# Reading a Leucine-Rich Groove: Edits to a Minibinder Against a MOR1-like Protein

The target is a MOR1-like protein from the fabids, a large group of flowering plants. Its site poses a mixed chemical problem. Helices present leucines, Phe157, Ile161 and Met144, which favor greasy partners, yet charged Asp149, Arg153 and Arg165 sit among them. A binder has to cover the greasy surface without stranding charge or wasting hydrogen bonds. The binder here is a 67-residue, three-helix minibinder. All the structures and binding changes below are computed predictions, not laboratory observations.

Target sequence: MPRVLAGTNGPTDWNEALDIISFGSPEQSVEGMKVVCHELTQATNDPEGSAMDELIKDADRLVSCLANKVAKTFDFSLTGASSRSCKYVLNTLMQTFQNKRLAYAVKESTLDSLIIELLMWLLDERVPHMDDGSQLLKALNVLMLKILDNADRTSSFVVLINLLRPLDP

Starting binder, the first baseline: MRRRRSSSSIRAELVLELFKAIASRGSIAEDLEKEKEILKEMIEEAKDSEQVEILKEVLKILESILK

Predicted structure:
């Protein structure tokens, strides 16, 4: 069901946004991420409304979608393209994890997958040579700290200890 | 240090720094006894002395926050 009831003048922006993020090009996904950030801001500004409760129910889908988009945006920028979509996906994740209720709702397995993805890019020797590579490295580091600080503390420690195991498939 | 560091050691150092950062900010973490035992196993199985030292430091920090 649409987050906004079907009888309104607006389409379901949330579900369409996640579809664009999941299936669009890195550049197209920016428009979906703008919608997600708008919804996050609206929910944060109305904490007694039901909007945050609905976002919490979708926390794992949102984070999984964004985690998959990290790889796609970084691969795109590694070709020599702009890092604009990289910055958007990292910022959208930052806004997601700034809200402690939403961050706490992310399951341990989702958190693990996200942190592994971010760590692999942080350690990738090609990233410093990308468009604004030093800025991307700082953003990755700050984001990882925010995630681990605001997510469930037991999950965060478990994820960190799991990172000490071999990461190879 | 002049020698080239392994990717495993670089990863472990980063994880240690993240571990320190969130341990210093946190309330008491509960229910991590299994993870403590996992770390002890990793220490026994590791062959790289640099890796062992990092794992021991992580274990020491984990033990301090479980109190």
């Amino acid at each position: 069901m649409p987050r906004v009831l079907a009888g309104t003048n607006g389409p379901t922006d949330w579900n369409e946004a996640l579809d664009i993020i999941s299936f669009g090009s890195p550049e197209q996904s920016v428009e979906g991420m703008k919608v997600v950030c708008h919804e996050l801001t609206q929910a944060t500004n109305d904490p007694e409304g039901s909007a945050m409760d609905e976002l919490i129910k979708d926390a794992d889908r949102l984070v999984s979608c964004l985690a998959n988009k990290v790889a796609k945006t970084f691969d795109f920028s590694l070709t020599g393209a702009s890092s604009r979509s990289c910055k958007y996906v990292l910022n959208t994740l930052m806004q997601t994890f700034q809200n402690k209720r939403l961050a706490y709702a992310v399951k341990e397995s989702t958190l693990d997958s996200l942190i592994i993805e971010l760590l692999m890019w942080l350690l990738d020797e090609r990233v410093p040579h990308m468009d604004d590579g030093s800025q991307l490295l700082k953003a990755l580091n700050v984001l990882m700290l925010k995630i681990l600080d605001n997510a469930d503390r037991t999950s965060s420690f478990v994820v960190l200890i799991n990172l000490l195991r071999p990461l190879d498939p | 240090m002049r020698r080239r560091r392994s990717s495993s050691s670089i990863r472990a150092e980063l994880v240690l720094e993240l571990f320190k950062a969130i341990a210093s900010r946190g309330s008491i973490a509960e229910d991590l006894e299994k993870e403590k035992e996992i770390l002890k196993e990793m220490i026994e199985e590791a062959k790289d002395s640099e890796q062992v030292e990092i794992l021991k430091e992580v274990l020491k920090i984990l033990e301090s926050i479980l109190k």

## Trial 1: M42I

The edit is M42I, on the binder's helix 2. Met42 lies against the target's Leu164 and Arg165. What does a branched side chain do here?

Predicted affinity is essentially unchanged, and the baseline stays. Ile42 keeps both contacts, while a few contacts elsewhere drop out. The likely reason is that one hydrophobic side chain of similar size replaces another.

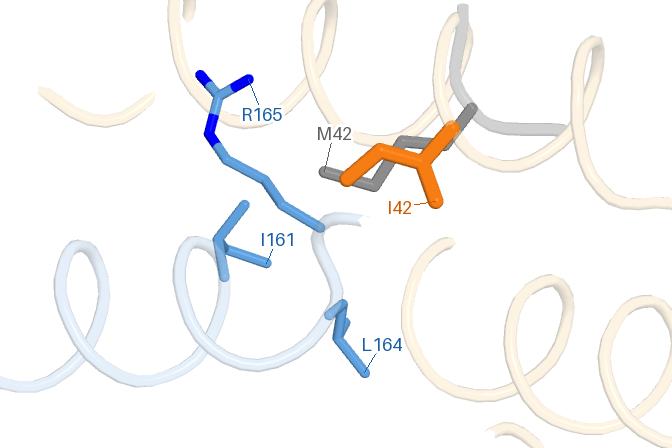
Close-up of M42I, with the old side chain gray, the new one orange, and the target's Ile161, Leu164 and Arg165 blue. These views use one predicted model apiece and draw its polar contacts as dashes; the text follows the consensus of the predictions, so the two can differ.

## Trial 2: R11S/A12F/G26Q

Three edits come together: R11S/A12F/G26Q. On helix 1, Arg11 lies along the target's Leu119, Leu123 and Leu167, and its side chain hydrogen-bonds to the backbone of Leu163 and Arg165. Ala12 only grazes Leu164, and Gly26, in the following loop, only grazes Arg153.

The trio is predicted to be severely damaging, so the baseline stands. The model settles on no reliable placement, leaving no new contacts to read. Serine is too short to replace arginine's reach, which may contribute, but the edits cannot be separated.

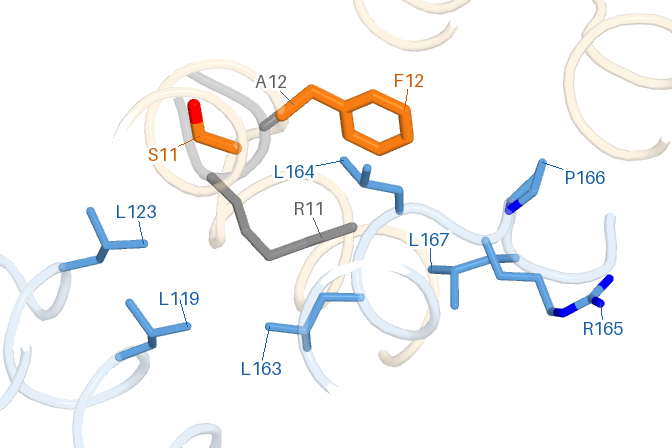
Close-up of R11S and A12F, with target residues including Leu119, Leu123, Leu163, Leu164 and Arg165.

## Trial 3: R11F/S27A/M42I

The edits are R11F/S27A/M42I. Arg11 and Met42 have the contacts already described; Ser27, in the loop after helix 1, makes slight contact with the target's Arg153.

This combination is predicted to bind worse, and the baseline is kept. Phe11 reaches Leu119, Leu123 and Leu163, Ala27 forms a backbone hydrogen bond to Arg153, and Ile42 holds its old contacts. One plausible cost is the loss of Arg11's hydrogen bonds, though the trial doesn't isolate it.

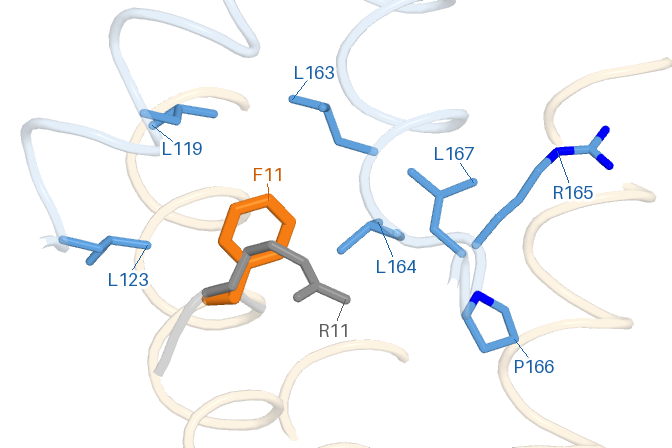
Close-up of R11F, with target residues including Leu119, Leu123, Leu163 and Arg165.

## Trial 4: E35G

The single edit is E35G, on helix 2. Despite its charge, Glu35 rests against the target's Val158 and Ile161, presumably through the carbon part of its side chain.

Predicted affinity is far lower, and the baseline remains. No dependable pose emerges. Glycine has no side chain with which to make those contacts, a likely part of the problem.

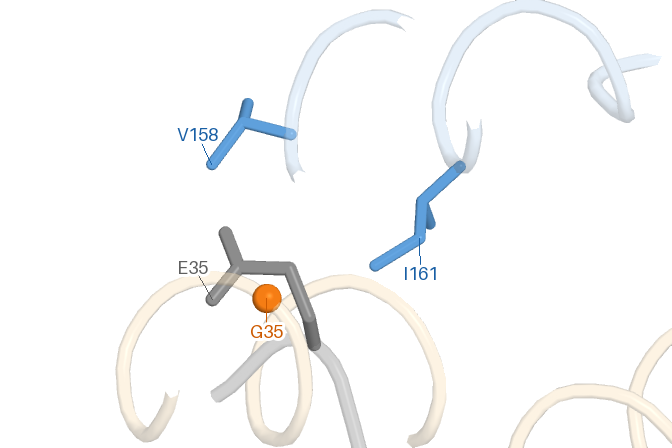
Close-up of E35G, with the target's Val158 and Ile161.

## Trial 5: I22L

The edit is I22L, near the end of helix 1. Ile22 touches the target's Leu148, Phe157 and Leu160, and its backbone hydrogen-bonds to Arg153. Leucine has the same atoms in a different arrangement.

I22L is predicted to bind better and becomes the new baseline. Leu22 keeps the backbone hydrogen bond and the contacts with Phe157 and Leu160, gives up Leu148, and adds Arg153 and Ser156. The binder's Arg25 also gains side-chain hydrogen bonds to the backbone of Leu148 and Asp149, despite sitting near the like-charged Arg153. Leucine's different shape probably suits this patch.

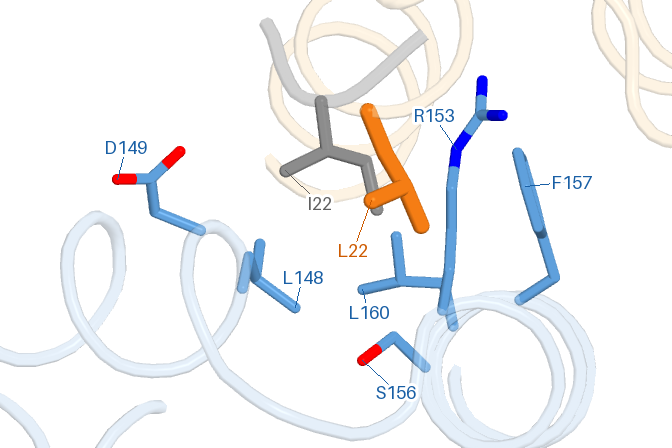
Close-up of I22L, with target residues including Leu148, Arg153, Ser156, Phe157 and Leu160.

## Trial 6: F19W

The edit is F19W, on helix 1. Phe19 sits against the target's Phe157, Leu160 and Ile161. Tryptophan is also aromatic, but larger.

The edit is predicted to be severely damaging, and the baseline does not move. The model gives no trustworthy pose. Since aromaticity is retained, the added bulk is the likelier culprit.

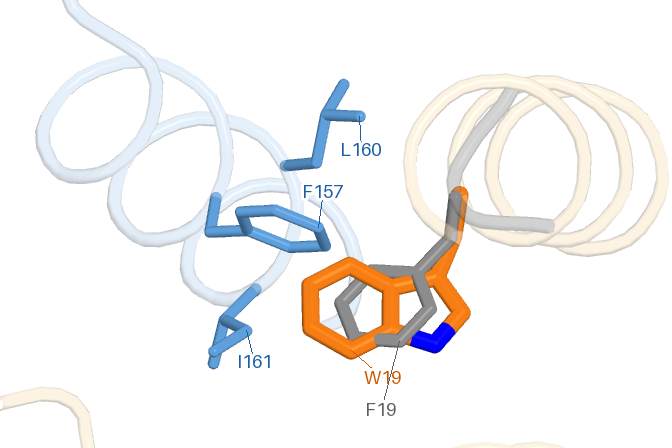
Close-up of F19W, with the target's Phe157, Leu160 and Ile161.

## Trial 7: S6R/R11F/L55K

The edits are S6R/R11F/L55K. Ser6, in the loop before helix 1, has no steady contact with the target. Arg11 still has its leucine contacts and backbone hydrogen bonds, while Leu55 on helix 3 touches Leu164.

Together they are expected to enhance affinity, and all three enter the baseline. Arg6 now reaches Leu167, Phe11 covers Leu119, Met120, Leu123 and Leu163, and Lys55 keeps the Leu164 contact. An aromatic ring at 11 suits such greasy neighbors, but the gain belongs to the set: R11F also appeared in the weaker combination of trial 3.

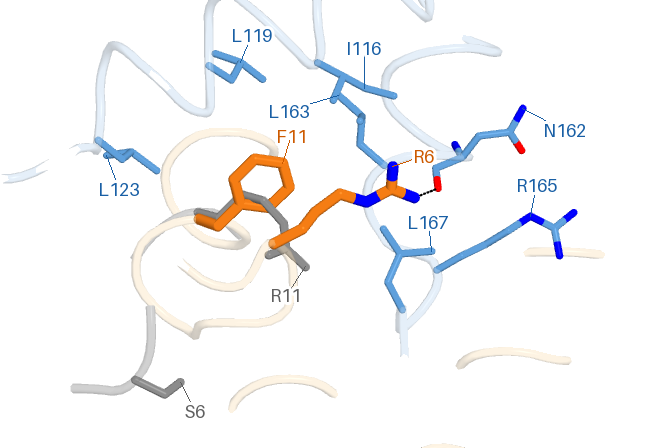
Close-up of S6R and R11F, with target residues including Leu119, Leu123, Leu163, Arg165 and Leu167.

## Trial 8: I10A/D31E/E37A

The edits are I10A/D31E/E37A. Ile10 makes only glancing contact with the target's Leu123; Asp31 and Glu37 have no steady target contact.

The variant is predicted to bind worse, so the baseline stays. Yet the contacts at all three positions look as they did before. They don't explain the result, and no single edit can be blamed.

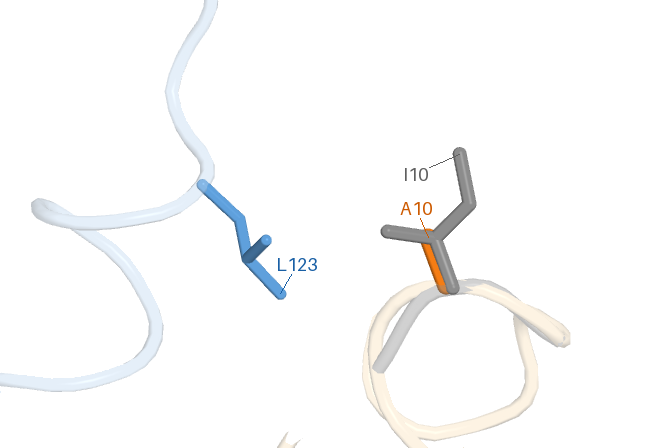
Close-up of I10A, with the target's Leu123.

## Trial 9: D31E/I38V/M42I

The edits are D31E/I38V/M42I. Asp31 has no steady target contact, Ile38 lightly touches Arg165, and Met42 sits on Leu164 and Arg165.

Predicted affinity is much lower, and the baseline holds. The binder shifts on the target, leaving all three edited positions without steady contact. Losses extend to Ala23's backbone hydrogen bond with Arg153. The edits are individually mild in chemistry, so the cause of the shift remains unclear.

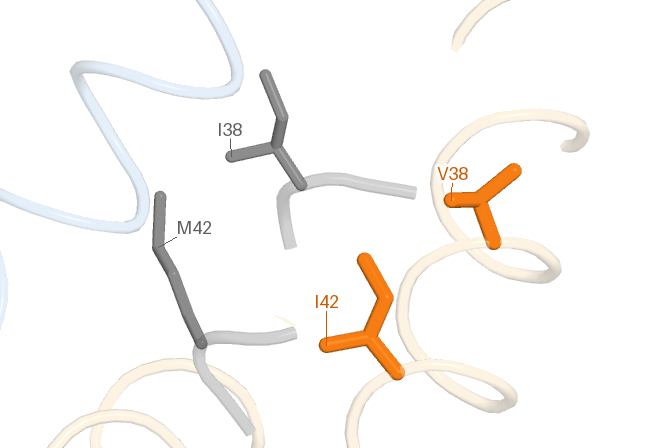
Close-up of I38V and M42I, with the old binder laid onto the new pose and no target residue close enough to be drawn.

## Trial 10: L18F/R25K/L32I

The edits are L18F/R25K/L32I. On helix 1, Leu18 touches the target's Leu119, Leu148 and Leu160. Arg25 hydrogen-bonds through its side chain to the backbone of Leu148 and Asp149 and lies against Arg153. Leu32, in a loop, meets Phe157.

The set is predicted to be tolerated, with no clear change, and is not carried forward. Phe18 spreads over Leu119, Leu122, Met144, Leu145 and Leu148; Lys25 forms a salt bridge with Asp149; Ile32 keeps Phe157. Retained hydrophobic character and positive charge may explain the balance.

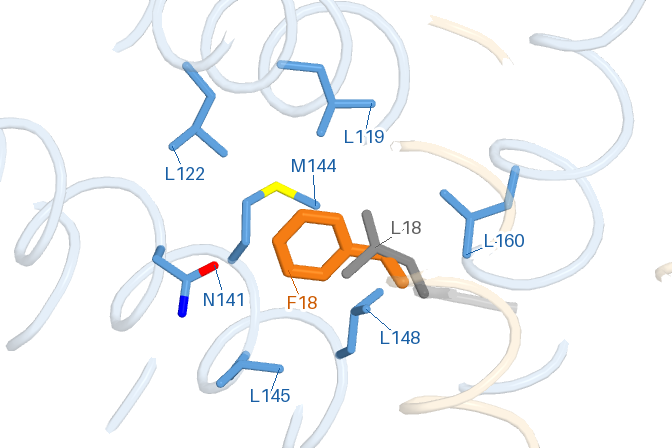
Close-up of L18F, with target residues including Leu119, Met144, Leu145, Leu148 and Leu160.

## Trial 11: L22R

The edit is L22R. Leu22 now touches the target's Leu148, Arg153, Ser156 and Phe157, with its backbone hydrogen bond to Arg153 intact.

Arginine here is predicted to be severely damaging, and the baseline is unchanged. No reliable pose survives. Placing a charge in this largely greasy spot is the probable difficulty.

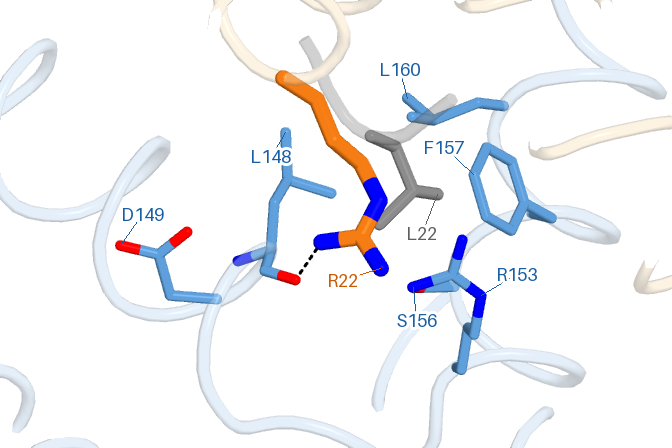
Close-up of L22R, with target residues including Leu148, Arg153, Ser156 and Phe157.

## Trial 12: M42I

M42I returns alone, now on the improved baseline. Met42 again contacts the target's Leu164 and Arg165.

Predicted affinity is again about level, and methionine stays. Ile42 makes the same two contacts. Lys55 gains a side-chain hydrogen bond to the backbone of Leu164, while Phe11 loses Met120. Similar hydrophobicity again offers a simple explanation.

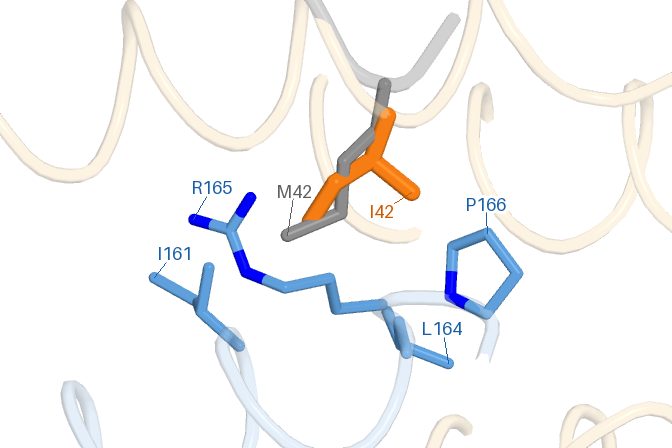
Close-up of M42I on the improved baseline, with target residues including Ile161, Leu164 and Arg165.

## Trial 13: I10F/L22I/R25L

The edits are I10F/L22I/R25L. Ile10 grazes the target's Leu123, Leu22 has the contacts seen in trial 11, and Arg25 holds the backbone of Leu148 and Asp149.

The combination is predicted to bind far worse, leaving the baseline in place. Phe10 still only grazes Leu123. Ile22 keeps its backbone hydrogen bond but loses Leu148 and Arg153, and Leu25 has only slight contacts. Leucine cannot make arginine's side-chain hydrogen bonds, a likely contributor among three edits.

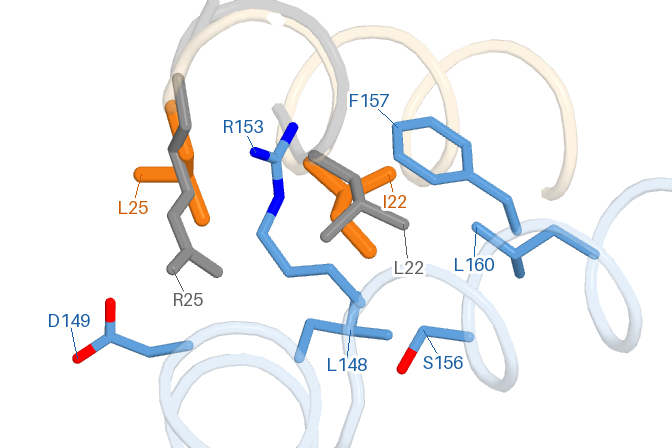
Close-up of L22I and R25L, with target residues including Leu148, Asp149, Arg153 and Phe157.

## Trial 14: F11L/L22N/R25Y

The edits are F11L/L22N/R25Y. Phe11 covers the target's Leu119, Met120, Leu123 and Leu163; Leu22 and Arg25 keep the roles just described.

Predicted affinity falls sharply, and the baseline stays. There is no dependable pose to inspect. Polar asparagine is a poor match for Leu22's greasy surroundings, but the other edits may matter too.

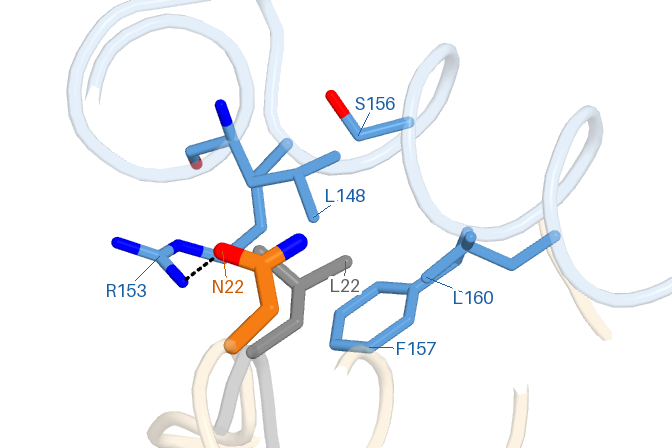
Close-up of L22N, with target residues including Leu148, Arg153, Ser156 and Phe157.

## Trial 15: L18T

The edit is L18T, which isolates position 18. Leu18 touches the target's Leu119, Leu148 and Leu160; threonine is smaller and more polar.

It is predicted to be tolerated, with affinity about the same, and the baseline keeps leucine. Thr18 contacts Met144, Leu148 and Leu160. Nearby, Arg25 gains a salt bridge with Asp149 but loses its hydrogen bond to the Leu148 backbone. Threonine's methyl group may preserve enough greasy contact.

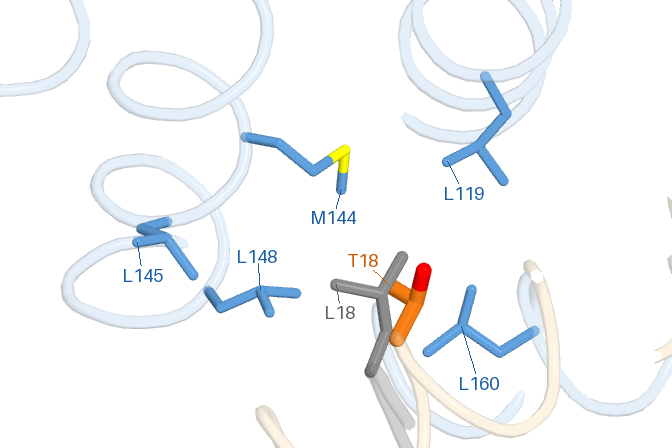
Close-up of L18T, with target residues including Leu119, Met144, Leu148 and Leu160.

## Trial 16: L22E/E35M/L62I

The edits are L22E/E35M/L62I. Leu22 sits among the target's Leu148, Arg153, Ser156 and Phe157, Glu35 touches Val158 and Ile161, and Leu62 on helix 3 brushes Ile161.

The trio is expected to reduce affinity greatly, and the baseline remains. The pose cannot be trusted. Even with Arg153 nearby, a negative charge at 22 may be costly beside so much greasy surface; the trial does not separate it from the other edits.

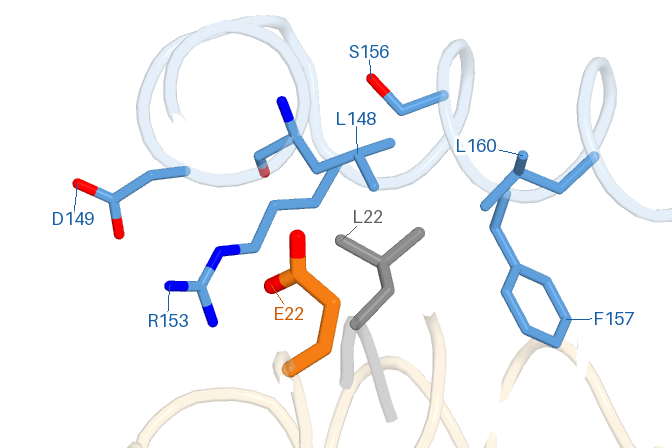
Close-up of L22E, with target residues including Leu148, Arg153, Ser156 and Phe157.

## Trial 17: M1Q/F19A/I38Y

The edits are M1Q/F19A/I38Y. Met1 has no steady target contact, Phe19 meets Phe157, Leu160 and Ile161, and Ile38 lightly touches Arg165.

This set is predicted to be severely damaging, and the baseline stands. Again the model finds no reliable pose. Alanine is too small to replace phenylalanine's broad contact, a plausible factor in a confounded result.

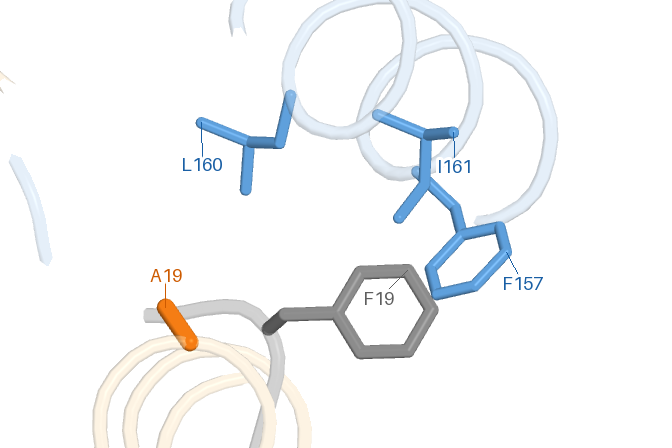
Close-up of F19A, with the target's Phe157, Leu160 and Ile161.

## Trial 18: A23Y/L39Y/L62I

The edits are A23Y/L39Y/L62I. Ala23, on helix 1, touches the target's Phe157 and makes a backbone hydrogen bond to Arg153. Leu39 has slight contact with Leu164, as Leu62 has with Ile161.

Predicted affinity is far lower, and the baseline is retained. No placement is dependable. Tyrosine's bulk at position 23 may not fit where alanine did, although the other edits blur the verdict.

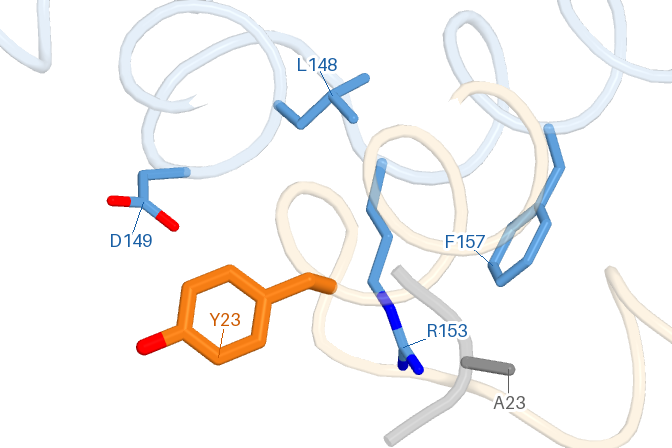
Close-up of A23Y laid onto the earlier design's pose, with the target's Leu148, Asp149, Arg153 and Phe157.

## Trial 19: R2K/R6N/M42Q

The edits are R2K/R6N/M42Q. Arg2 has slight contact with the target's Asp75 and Asp124, Arg6 lies on Leu167, and Met42 sits on Leu164 and Arg165.

The combination is predicted to bind much worse and is not carried forward. Lys2 and Asn6 have no steady contact, and Gln42 keeps Arg165 but loses Leu164. Arg25, though unedited, loses its backbone hydrogen bonds. Glutamine's polarity may suit Leu164 poorly, but the shared result assigns no single cause.

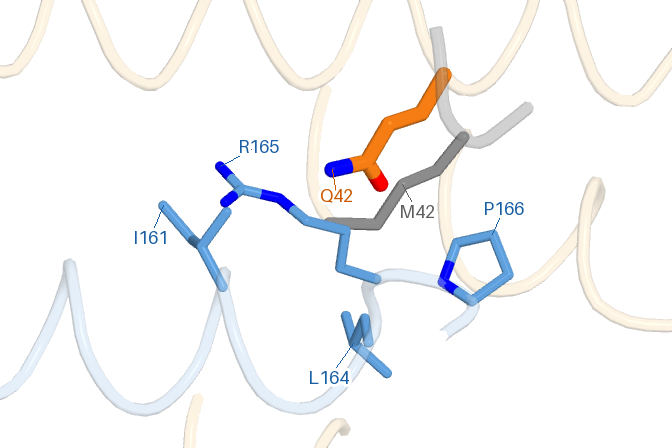
Close-up of M42Q, with target residues including Ile161, Leu164 and Arg165.

## The Overall Best and What This Target Wants

The overall best is the baseline from trial 7, carrying S6R/R11F/I22L/L55K relative to the start. It is predicted to bind far better than the starting design, with a confidently modelled interface.

Best binder sequence: MRRRRRSSSIFAELVLELFKALASRGSIAEDLEKEKEILKEMIEEAKDSEQVEIKKEVLKILESILK

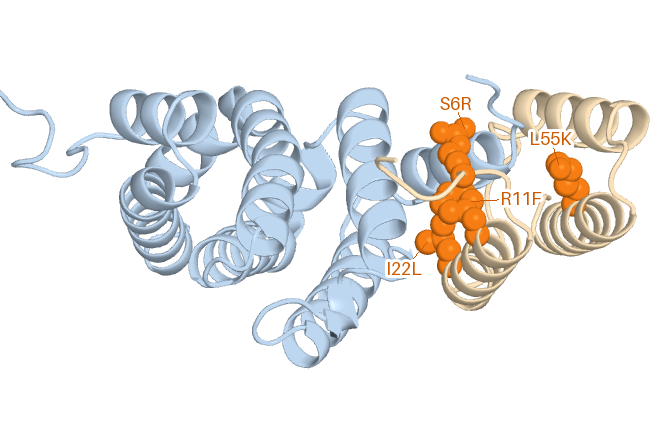
The whole final complex, with the target pale blue, the binder pale orange, and side chains that differ from the start shown as orange spheres.

The predictions favor a greasy helix 1 on this target. Position 22 gives the clearest lesson: leucine is favored over isoleucine, and arginine alone is severely damaging. Asparagine and glutamate also appear in poor combinations. At 19, phenylalanine is favored; tryptophan fails alone in the model, and alanine fares badly in company. Position 18 is more forgiving, since threonine alone is tolerated and phenylalanine is tolerated within a set.

Position 11 can use phenylalanine against the leucines, but its benefit is established only alongside Arg6 and Lys55. Position 25 appears to want a positively charged side chain: arginine reaches the target's backbone, and lysine is tolerated in a set while pairing with Asp149. Small Ala23 looks worth keeping, though its tyrosine replacement was never tested alone.

On helix 2, position 42 accepts methionine or isoleucine beside Leu164, while glutamine is doubtful. Glu35 deserves caution, because glycine there is severely damaging in the model. The predictions therefore favor well-fitted greasy side chains at the core, positive charge near Asp149, and avoiding charge at position 22 or excess bulk at position 19. Contacts alone are not a complete guide: trial 8 is predicted to weaken binding while its contacts at the edited positions barely change.